# Nanobody replacements against an acyl-CoA thioesterase

The target is an acyl-CoA thioesterase from an unclassified Enterovirga.

Target sequence: MNGHVNNAVFAAMAESGRVNLFRTRLGDDERGETFWVIAKLTIEFKSELYYPGRVRTGTWIRHLGRSSLGLAQIIERDDGGVAATAEAVCVQMSRATRRPEPFSDARRRLANELLRSDPST

Starting nanobody, numbered sequentially along the chain: EVQLVESGGGLVQAGESLRLSCAASGSTSYIIEMGWYRQPPGKQREGVAAIDSYGGTTYAESVKGRFAISKANAKNTVYLQMNSLRPEDTAVYYCKVLEDMKAYWGQGTQVTVSS

Predicted complex (target, then binder):
């Protein structure tokens, strides 16, 4: 390969962005009572990446359900060009029941603060 | 779908200030980030500053402390206040808006800083 990044690496970059959002922005699950599953993932590859190059992965909440998040993601080159986009539906699951688990009030409040549904402009 | 109108560039002397602005119109419901990139003569385009819908800002290391990005949400307008300008800040400055998962770019405005 001429130094370009293969498609599997794009999926890993997107996953890292989602994991970071869950870990840092949606509150602590100290007891480990829930886990996330991906119900749907779509990735569109827009351009090749070449190393050594830096990338940014942006992740934001597009919609919020009782136990689910709709996420949108962008993978950007350091010149601002879009290398890939992703959409995911992630579901919070109970470890005890192995079924969808509604968000706690705390987690729901945090997710609502991150939600982009309409412009405030 | 998104139209960008940039303004504020020009020729200034080192140490002076400029303020760039970029107004977004059209399909603006899902603007998630607005920002500025620049292309110095003979170099690749590079990020300068960005502000996202969560209020987070980022800056290139070379401009921290001198440039400030801000936005007027009611007008879908982003501003770049450029203070203490240096000759190495000479570049074409481009507004970039991320609406949902699409990037839109302004036409660019020249900033020239003379010694």
């Amino acid at each position: 390969m001429n130094g370009h990044v293969n498609n599997a690496v794009f999926a890993a970059m997107a996953e890292s962005g989602r994991v970071n959002l869950f870990r840092t922005r949606l509150g602590d699950d100290e007891r480990g009572e829930t886990f996330w599953v991906i119900a749907k993932l779509t990735i569109e590859f827009k351009s090749e990446l070449y190393y050594p190059g830096r990338v940014r992965t942006g992740t934001w909440i597009r919609h919020l359900g009782r136990s689910s998040l709709g996420l949108a993601q962008i993978i950007e080159r350091d010149d601002g060009g879009v290398a890939a986009t992703a959409e995911a539906v992630c579901v919070q699951m109970s470890r005890a029941t192995r079924r969808p688990e509604p968000f706690s009030d705390a987690r729901r409040r945090l997710a609502n603060e991150l939600l982009r549904s309409d412009p405030s402009t | 779908e998104v139209q960008l109108v940039e303004s504020g560039g020009g020729l200034v002397q080192a140490g002076e200030s400029l303020r760039l602005s970029c107004a977004a119109s059209g399909s603006t419901s899902y603007i998630i980030e607005m920002g500025w990139y620049r292309q110095p003569p003979g170099k690749q385009r590079e990020g300068v500053a960005a502000i996202d819908s969560y209020g987070g800002t980022t800056y290139a290391e070379s401009v921290k402390g001198r440039f400030a990005i801000s936005k007027a949400n009611a007008k879908n307008t982003v501003y770049l206040q450029m203070n203490s300008l240096r000759p190495e800040d000479t570049a074409v400055y481009y507004c970039k808006v991320l609406e949902d998962m699409k990037a839109y770019w302004g036409q660019g405005t020249q900033v020239t800083v003379s010694s």

All structures and changes in binding described here are predictions, not measurements.

## 1. S53Q

Ser53, in the nanobody's CDR2, has no steady contact with the target. With glutamine there, predicted affinity falls, and the starting design remains the baseline. The variant cannot be placed reliably on the target, so contacts offer no explanation.

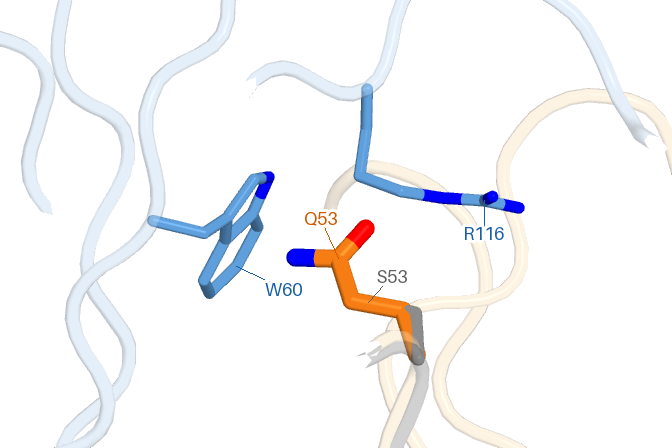
S53Q laid onto the earlier design's pose, with target Trp60 and Arg116; close-ups show old side chains in gray, new ones in orange and target residues in blue. Throughout, dashed lines are the polar contacts of just the one model drawn; a bond that most other predictions lack is treated as absent in the text.

## 2. I32M

Ile32 in CDR1 packs against Trp60, on a target strand. Methionine brings a large predicted gain and enters the baseline. It keeps the packing and adds a hydrogen bond from its backbone to Trp60. Binder Ser53 also bonds to that tryptophan, while binder Met101 leaves it. An unbranched, flexible side chain may let the loops settle better around the ring.

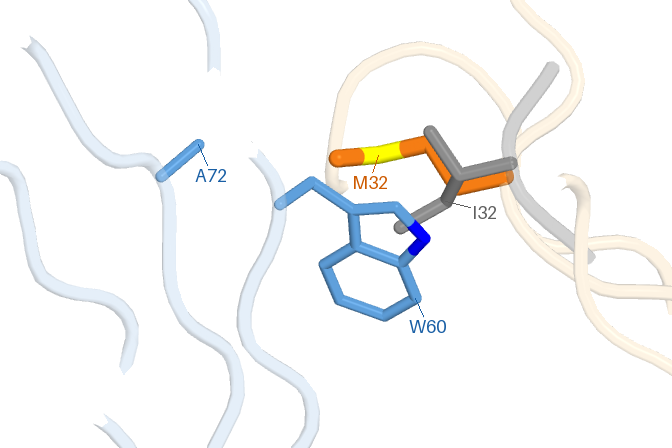
I32M with target Trp60 and Ala72.

## 3. M32V+D100Y

Met32 holds target Trp60, and Asp100 in CDR3 forms a salt bridge with target Arg62. The variant is predicted to bind far more weakly and is dropped. Its pose is uncertain. Valine shortens and branches one side chain, tyrosine removes the other's charge, and either could be responsible.

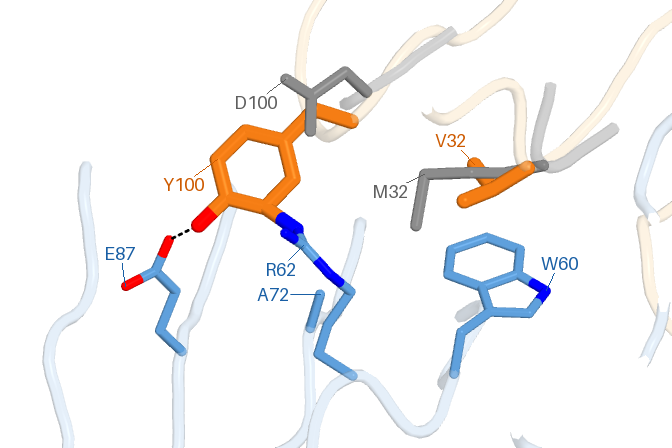
D100Y and M32V with target Trp60, Arg62, Ala72 and Glu87.

## 4. Y30V+K96T

Tyr30 in CDR1 has no stable target contact, whereas Lys96 in CDR3 pairs with target Glu76 and hydrogen-bonds to the backbone of target Gly80. A large predicted loss leaves the baseline unchanged. No dependable pose emerges. Losing lysine's charge and reach is the likelier cause, though it is not tested alone.

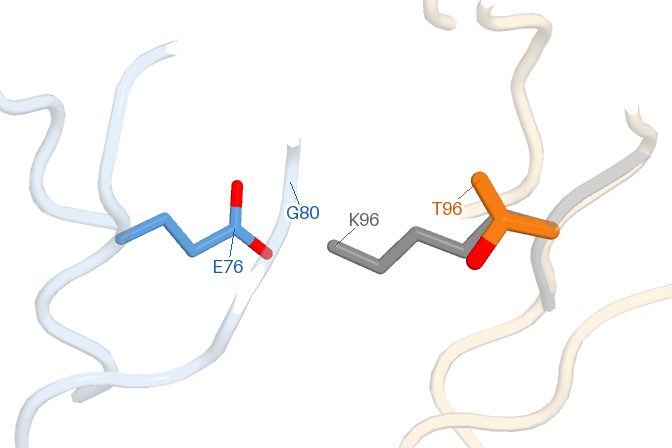
K96T laid onto the earlier design's pose, with target Glu76 and Gly80.

## 5. T58V+K96L

Thr58 in CDR2 only grazes target Arg56, while Lys96 links to target Glu76 and Gly80. Predicted affinity falls sharply, and neither replacement is kept. The pose is again unresolved. Two large losses now share the removal of Lys96, suggesting that its charged tip matters.

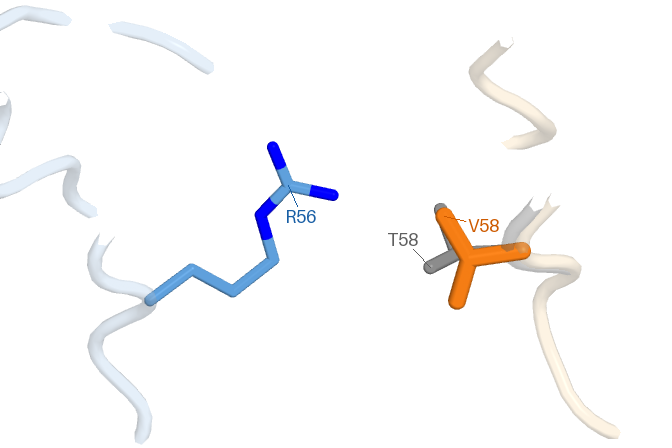
T58V laid onto the earlier design's pose, with target Arg56.

## 6. D52E

Asp52 in CDR2 brushes target Trp60. Lengthening it to glutamate leaves predicted binding about the same, so aspartate stays. Glu52 finds no steady partner, and a new hydrogen bond from binder Tyr54's backbone to target Arg25 brings no evident benefit.

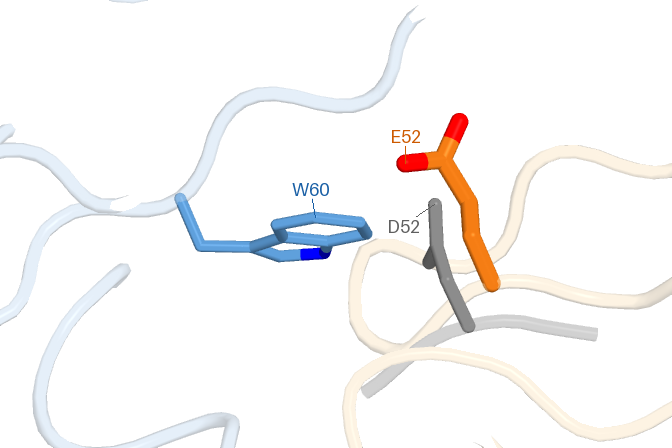
D52E with target Trp60.

## 7. L98I+M101L

In CDR3, Leu98 rests on target Trp60 and Ile74, and Met101 on target Ala72, Thr85 and Glu87. The pair is predicted to strengthen binding and joins the baseline. Ile98 retains only Ile74, while Leu101 keeps Ala72 and Thr85 and trades Glu87 for Gln73. These compact hydrophobic side chains may fit the strand surface better, but their contributions cannot be separated.

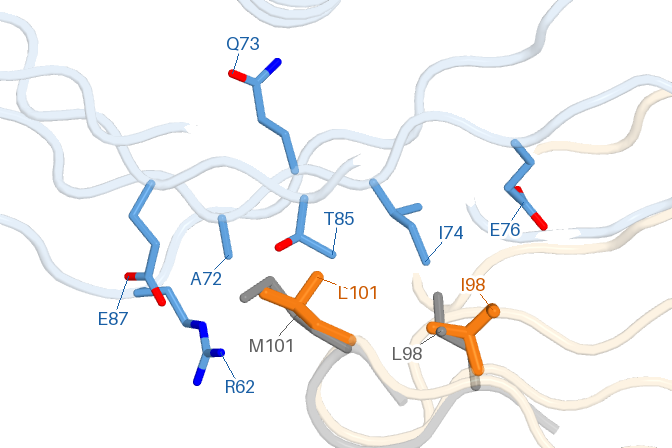
M101L and L98I with target Arg62, Ala72, Gln73, Ile74, Glu76, Thr85 and Glu87.

## 8. S53R

Binder Ser53 now hydrogen-bonds to target Trp60. Arginine produces no clear predicted change and is not adopted. It packs against target Trp60 and Asp118, but the bonds to Trp60 from serine and from binder Met32's backbone disappear. New packing may offset the lost bonds.

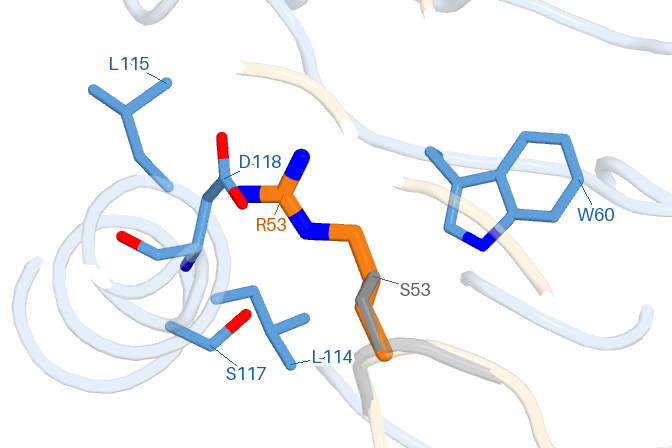
S53R with target Trp60, Leu114, Leu115, Ser117 and Asp118.

## 9. Y30S+G56T

Binder Tyr30 lacks a steady partner, and Gly56 in CDR2 makes only slight contact with target Arg25. Predicted affinity rises, and this variant becomes the baseline. Ser30 also has no lasting contact, but Thr56 hydrogen-bonds to Arg25, on a target helix. Threonine supplies a hydroxyl that glycine lacks, a plausible source of the gain, although Ser30 could contribute indirectly.

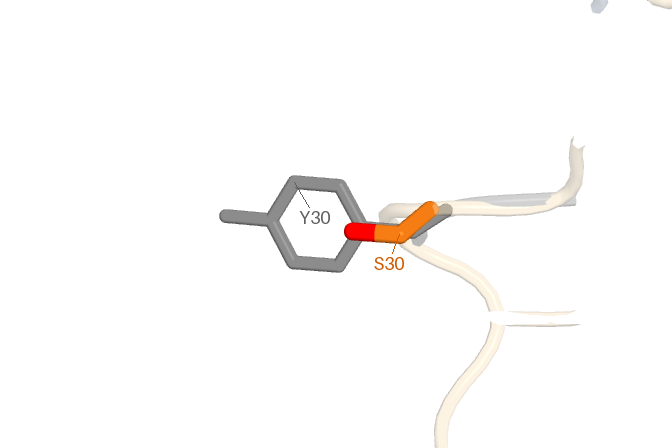
Y30S, with no target residue close enough to be drawn.

## 10. S53R

In this baseline, binder Ser53 bonds to target Trp60 and also lies against target Pro119. The arginine variant is about level by the score, so serine stays. Arg53 packs on Trp60 and bonds to the backbone of target Ser117. Binder Asp52 gains packing and a hydrogen bond with Trp60, while Met32 loses its backbone bond. The exchanges seem to balance again.

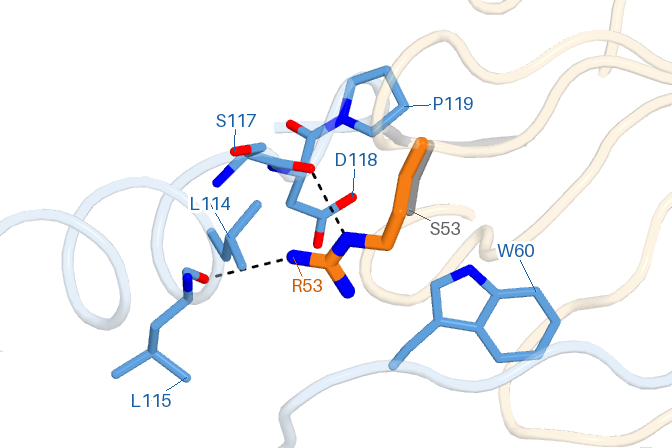
S53R with target Trp60, Leu114, Leu115, Ser117, Asp118 and Pro119.

## 11. E33T+D100P

Glu33 in CDR1 forms a salt bridge with target Arg56, despite lying near the like charge of target Glu76. Binder Asp100 pairs with target Arg62. The replacements are predicted to weaken binding greatly and are discarded.

Thr33 only skims target Trp60, and Pro100 rests against Arg62 with no charge to offer. Binder Met32 and Ser53 also lose their hydrogen bonds to Trp60. New contacts elsewhere, including binder Tyr37 with Arg56, apparently cannot make up for these bonds and the salt bridges.

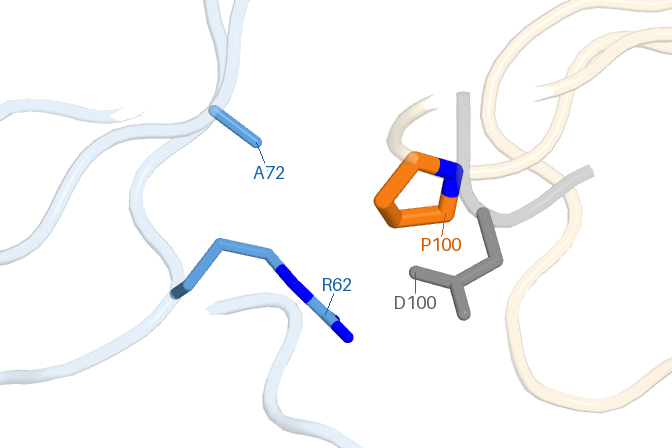
D100P with target Arg62 and Ala72.

## 12. I98V+L101F

Binder Ile98 packs against target Ile74, and Leu101 against target Ala72, Gln73 and Thr85. The variant is inferior by the score and is set aside. Val98 hardly reaches target Ile74 and Glu76, Phe101 covers Ala72, Ile74 and Thr85, and binder Asp100 loses its salt bridge to target Arg62. Shrinking one side chain while enlarging the other may shift CDR3 unfavorably.

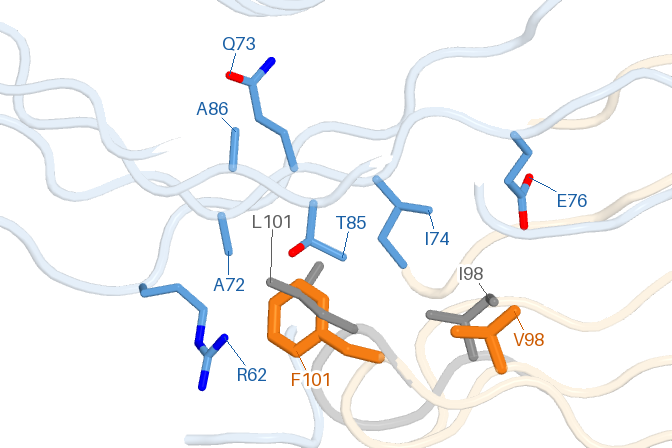
L101F and I98V with target Arg62, Ala72, Gln73, Ile74, Glu76, Thr85 and Ala86.

## 13. T57I

Thr57 in CDR2 has no persistent target contact. With isoleucine, predicted affinity is essentially unchanged, and the baseline stands. Ile57 finds no partner either, and binder Tyr54 loses its packing on target Arg25 at no apparent cost.

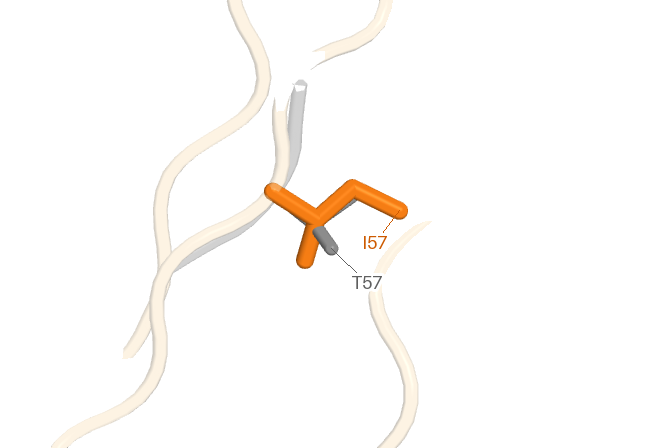
T57I, with no target residue close enough to be drawn.

## 14. M32L+S53T

Binder Met32 and Ser53 both hydrogen-bond to target Trp60. Met32 also packs against Trp60 and target Arg62, and Ser53 against target Pro119. The variant is predicted to bind more weakly and is not kept. Leu32 retains only the Trp60 packing, while Thr53 just brushes Trp60 and the target's Ser117 to Pro119 loop. Added branching at either position may disturb the fit.

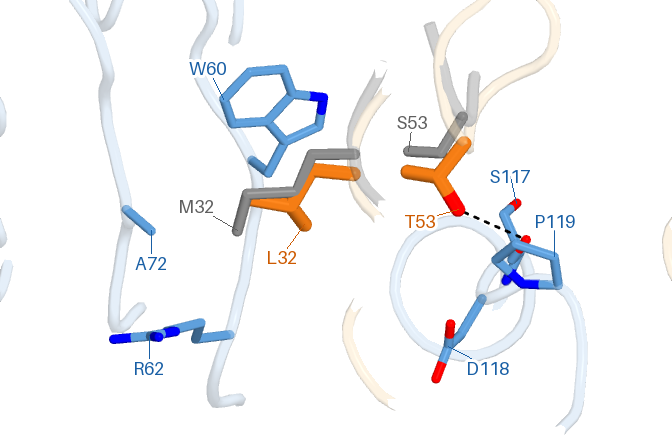
S53T and M32L with target Trp60, Arg62, Ala72, Ser117, Asp118 and Pro119.

## 15. Y54G

Tyr54 in CDR2 lies against target Arg25, Trp60, Leu114 and Ser117, and hydrogen-bonds to the backbone of target Ile61. Glycine causes a large predicted loss, so tyrosine remains. Gly54 makes only faint contact with target Arg116. Binder Ser53 and Thr56 lose their hydrogen bonds, as does framework Gly47 with the backbone of target Asp78. The tyrosine probably anchors its neighbors as well as itself.

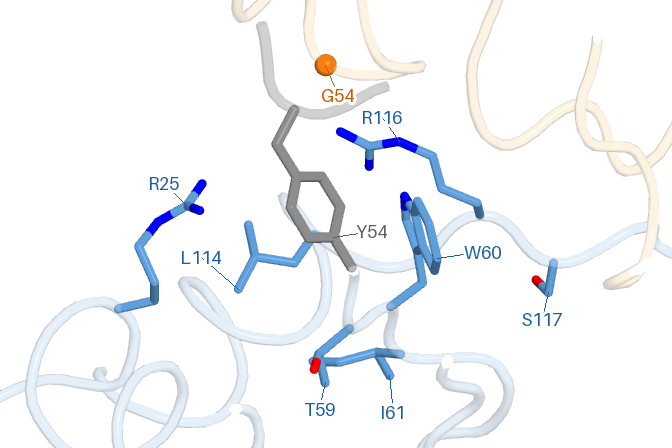
Y54G with target Arg25, Thr59, Trp60, Ile61, Leu114, Arg116 and Ser117.

## 16. Y54F

This replacement removes only the hydroxyl through which binder Tyr54 bonds to target Ile61. Predicted affinity falls, and the baseline is retained. Phe54 preserves the ring's packing but lacks the hydrogen bond. Together with the larger loss for glycine, this suggests that ring and hydroxyl both contribute.

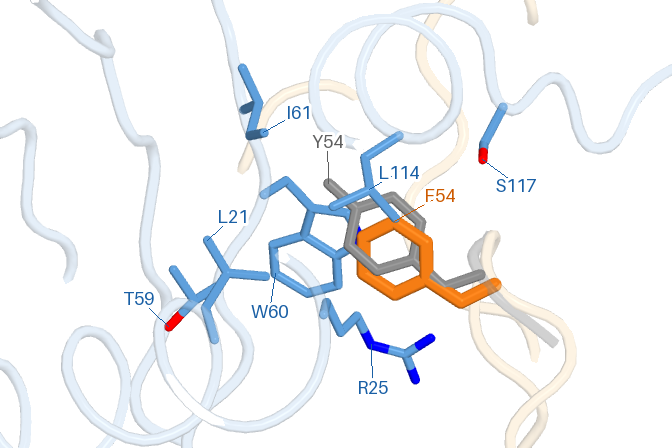
Y54F with target Leu21, Arg25, Thr59, Trp60, Ile61, Leu114 and Ser117.

## 17. D52L

Binder Asp52 touches target Trp60 only lightly. Leucine is predicted to weaken binding and is not carried forward. It packs against target Arg56, binder Lys96 now lies near that like charge, and binder Ser53 loses its bond to Trp60. Since glutamate was tolerated, an acidic or at least polar side chain may suit this spot.

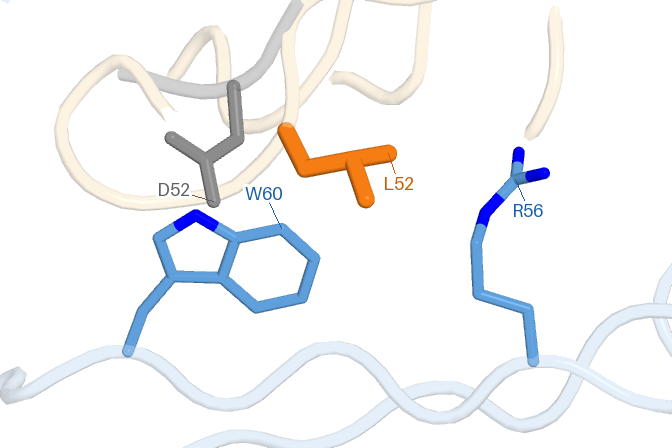
D52L with target Arg56 and Trp60.

## 18. I31T+E33D

In CDR1, Ile31 grazes target Pro119 and Glu33 pairs with target Arg56. The result is a predicted loss, and the baseline holds. Asp33 keeps the salt bridge, and Thr31 packs against target Trp60 and Arg116. However, binder Met32 loses its hold on Trp60, and Ser53 trades its bond there for contacts with Arg116. Either replacement could have shifted the loops.

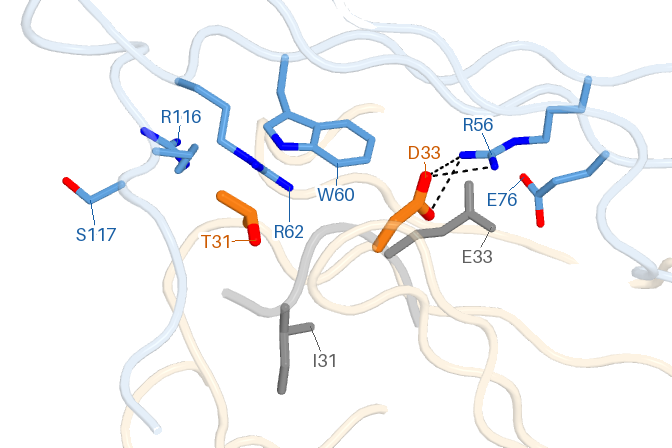
E33D and I31T with target Arg56, Trp60, Arg62, Glu76, Arg116 and Ser117.

The best design overall is variant 9, carrying Y30S+I32M+G56T+L98I+M101L. It is predicted to bind far more tightly than the start, with a confidently modelled interface.

Final sequence: EVQLVESGGGLVQAGESLRLSCAASGSTSSIMEMGWYRQPPGKQREGVAAIDSYGTTTYAESVKGRFAISKANAKNTVYLQMNSLRPEDTAVYYCKVIEDLKAYWGQGTQVTVSS

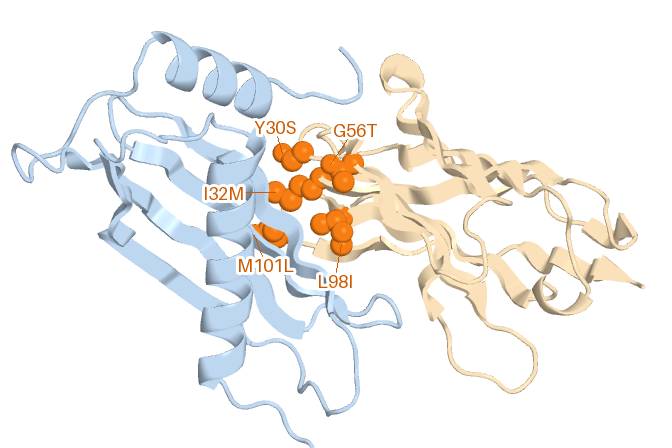
The final complex, with the target pale blue, the binder pale orange and side chains that differ from the start as orange spheres.

## What this target wants from a binder

The predictions favor a close fit around target Trp60. Binder position 32 does best with methionine, and position 54 with tyrosine, whose ring packs while its hydroxyl reaches the backbone of target Ile61. Serine or arginine serves at 53.

They also favor complementary charges: binder Lys96 for target Glu76, Glu33 for target Arg56, and Asp100 for target Arg62. Medium-sized aliphatic residues at binder 98 and 101 suit target Ile74, Ala72 and Thr85, and binder Thr56 offers target Arg25 a hydroxyl. All these preferences rest on paired replacements. Framework Tyr37, Arg45, Gly47 and Trp105 meet the target's Asp78 to Gly80 loop, but their importance is untested.

The predictions argue against trimming binder Tyr54, placing glutamine at 53 or leucine at 52 and, less certainly, branching position 32 or removing the paired charges. New contacts alone are a poor guide, since several variants gain some and are still predicted to bind more weakly.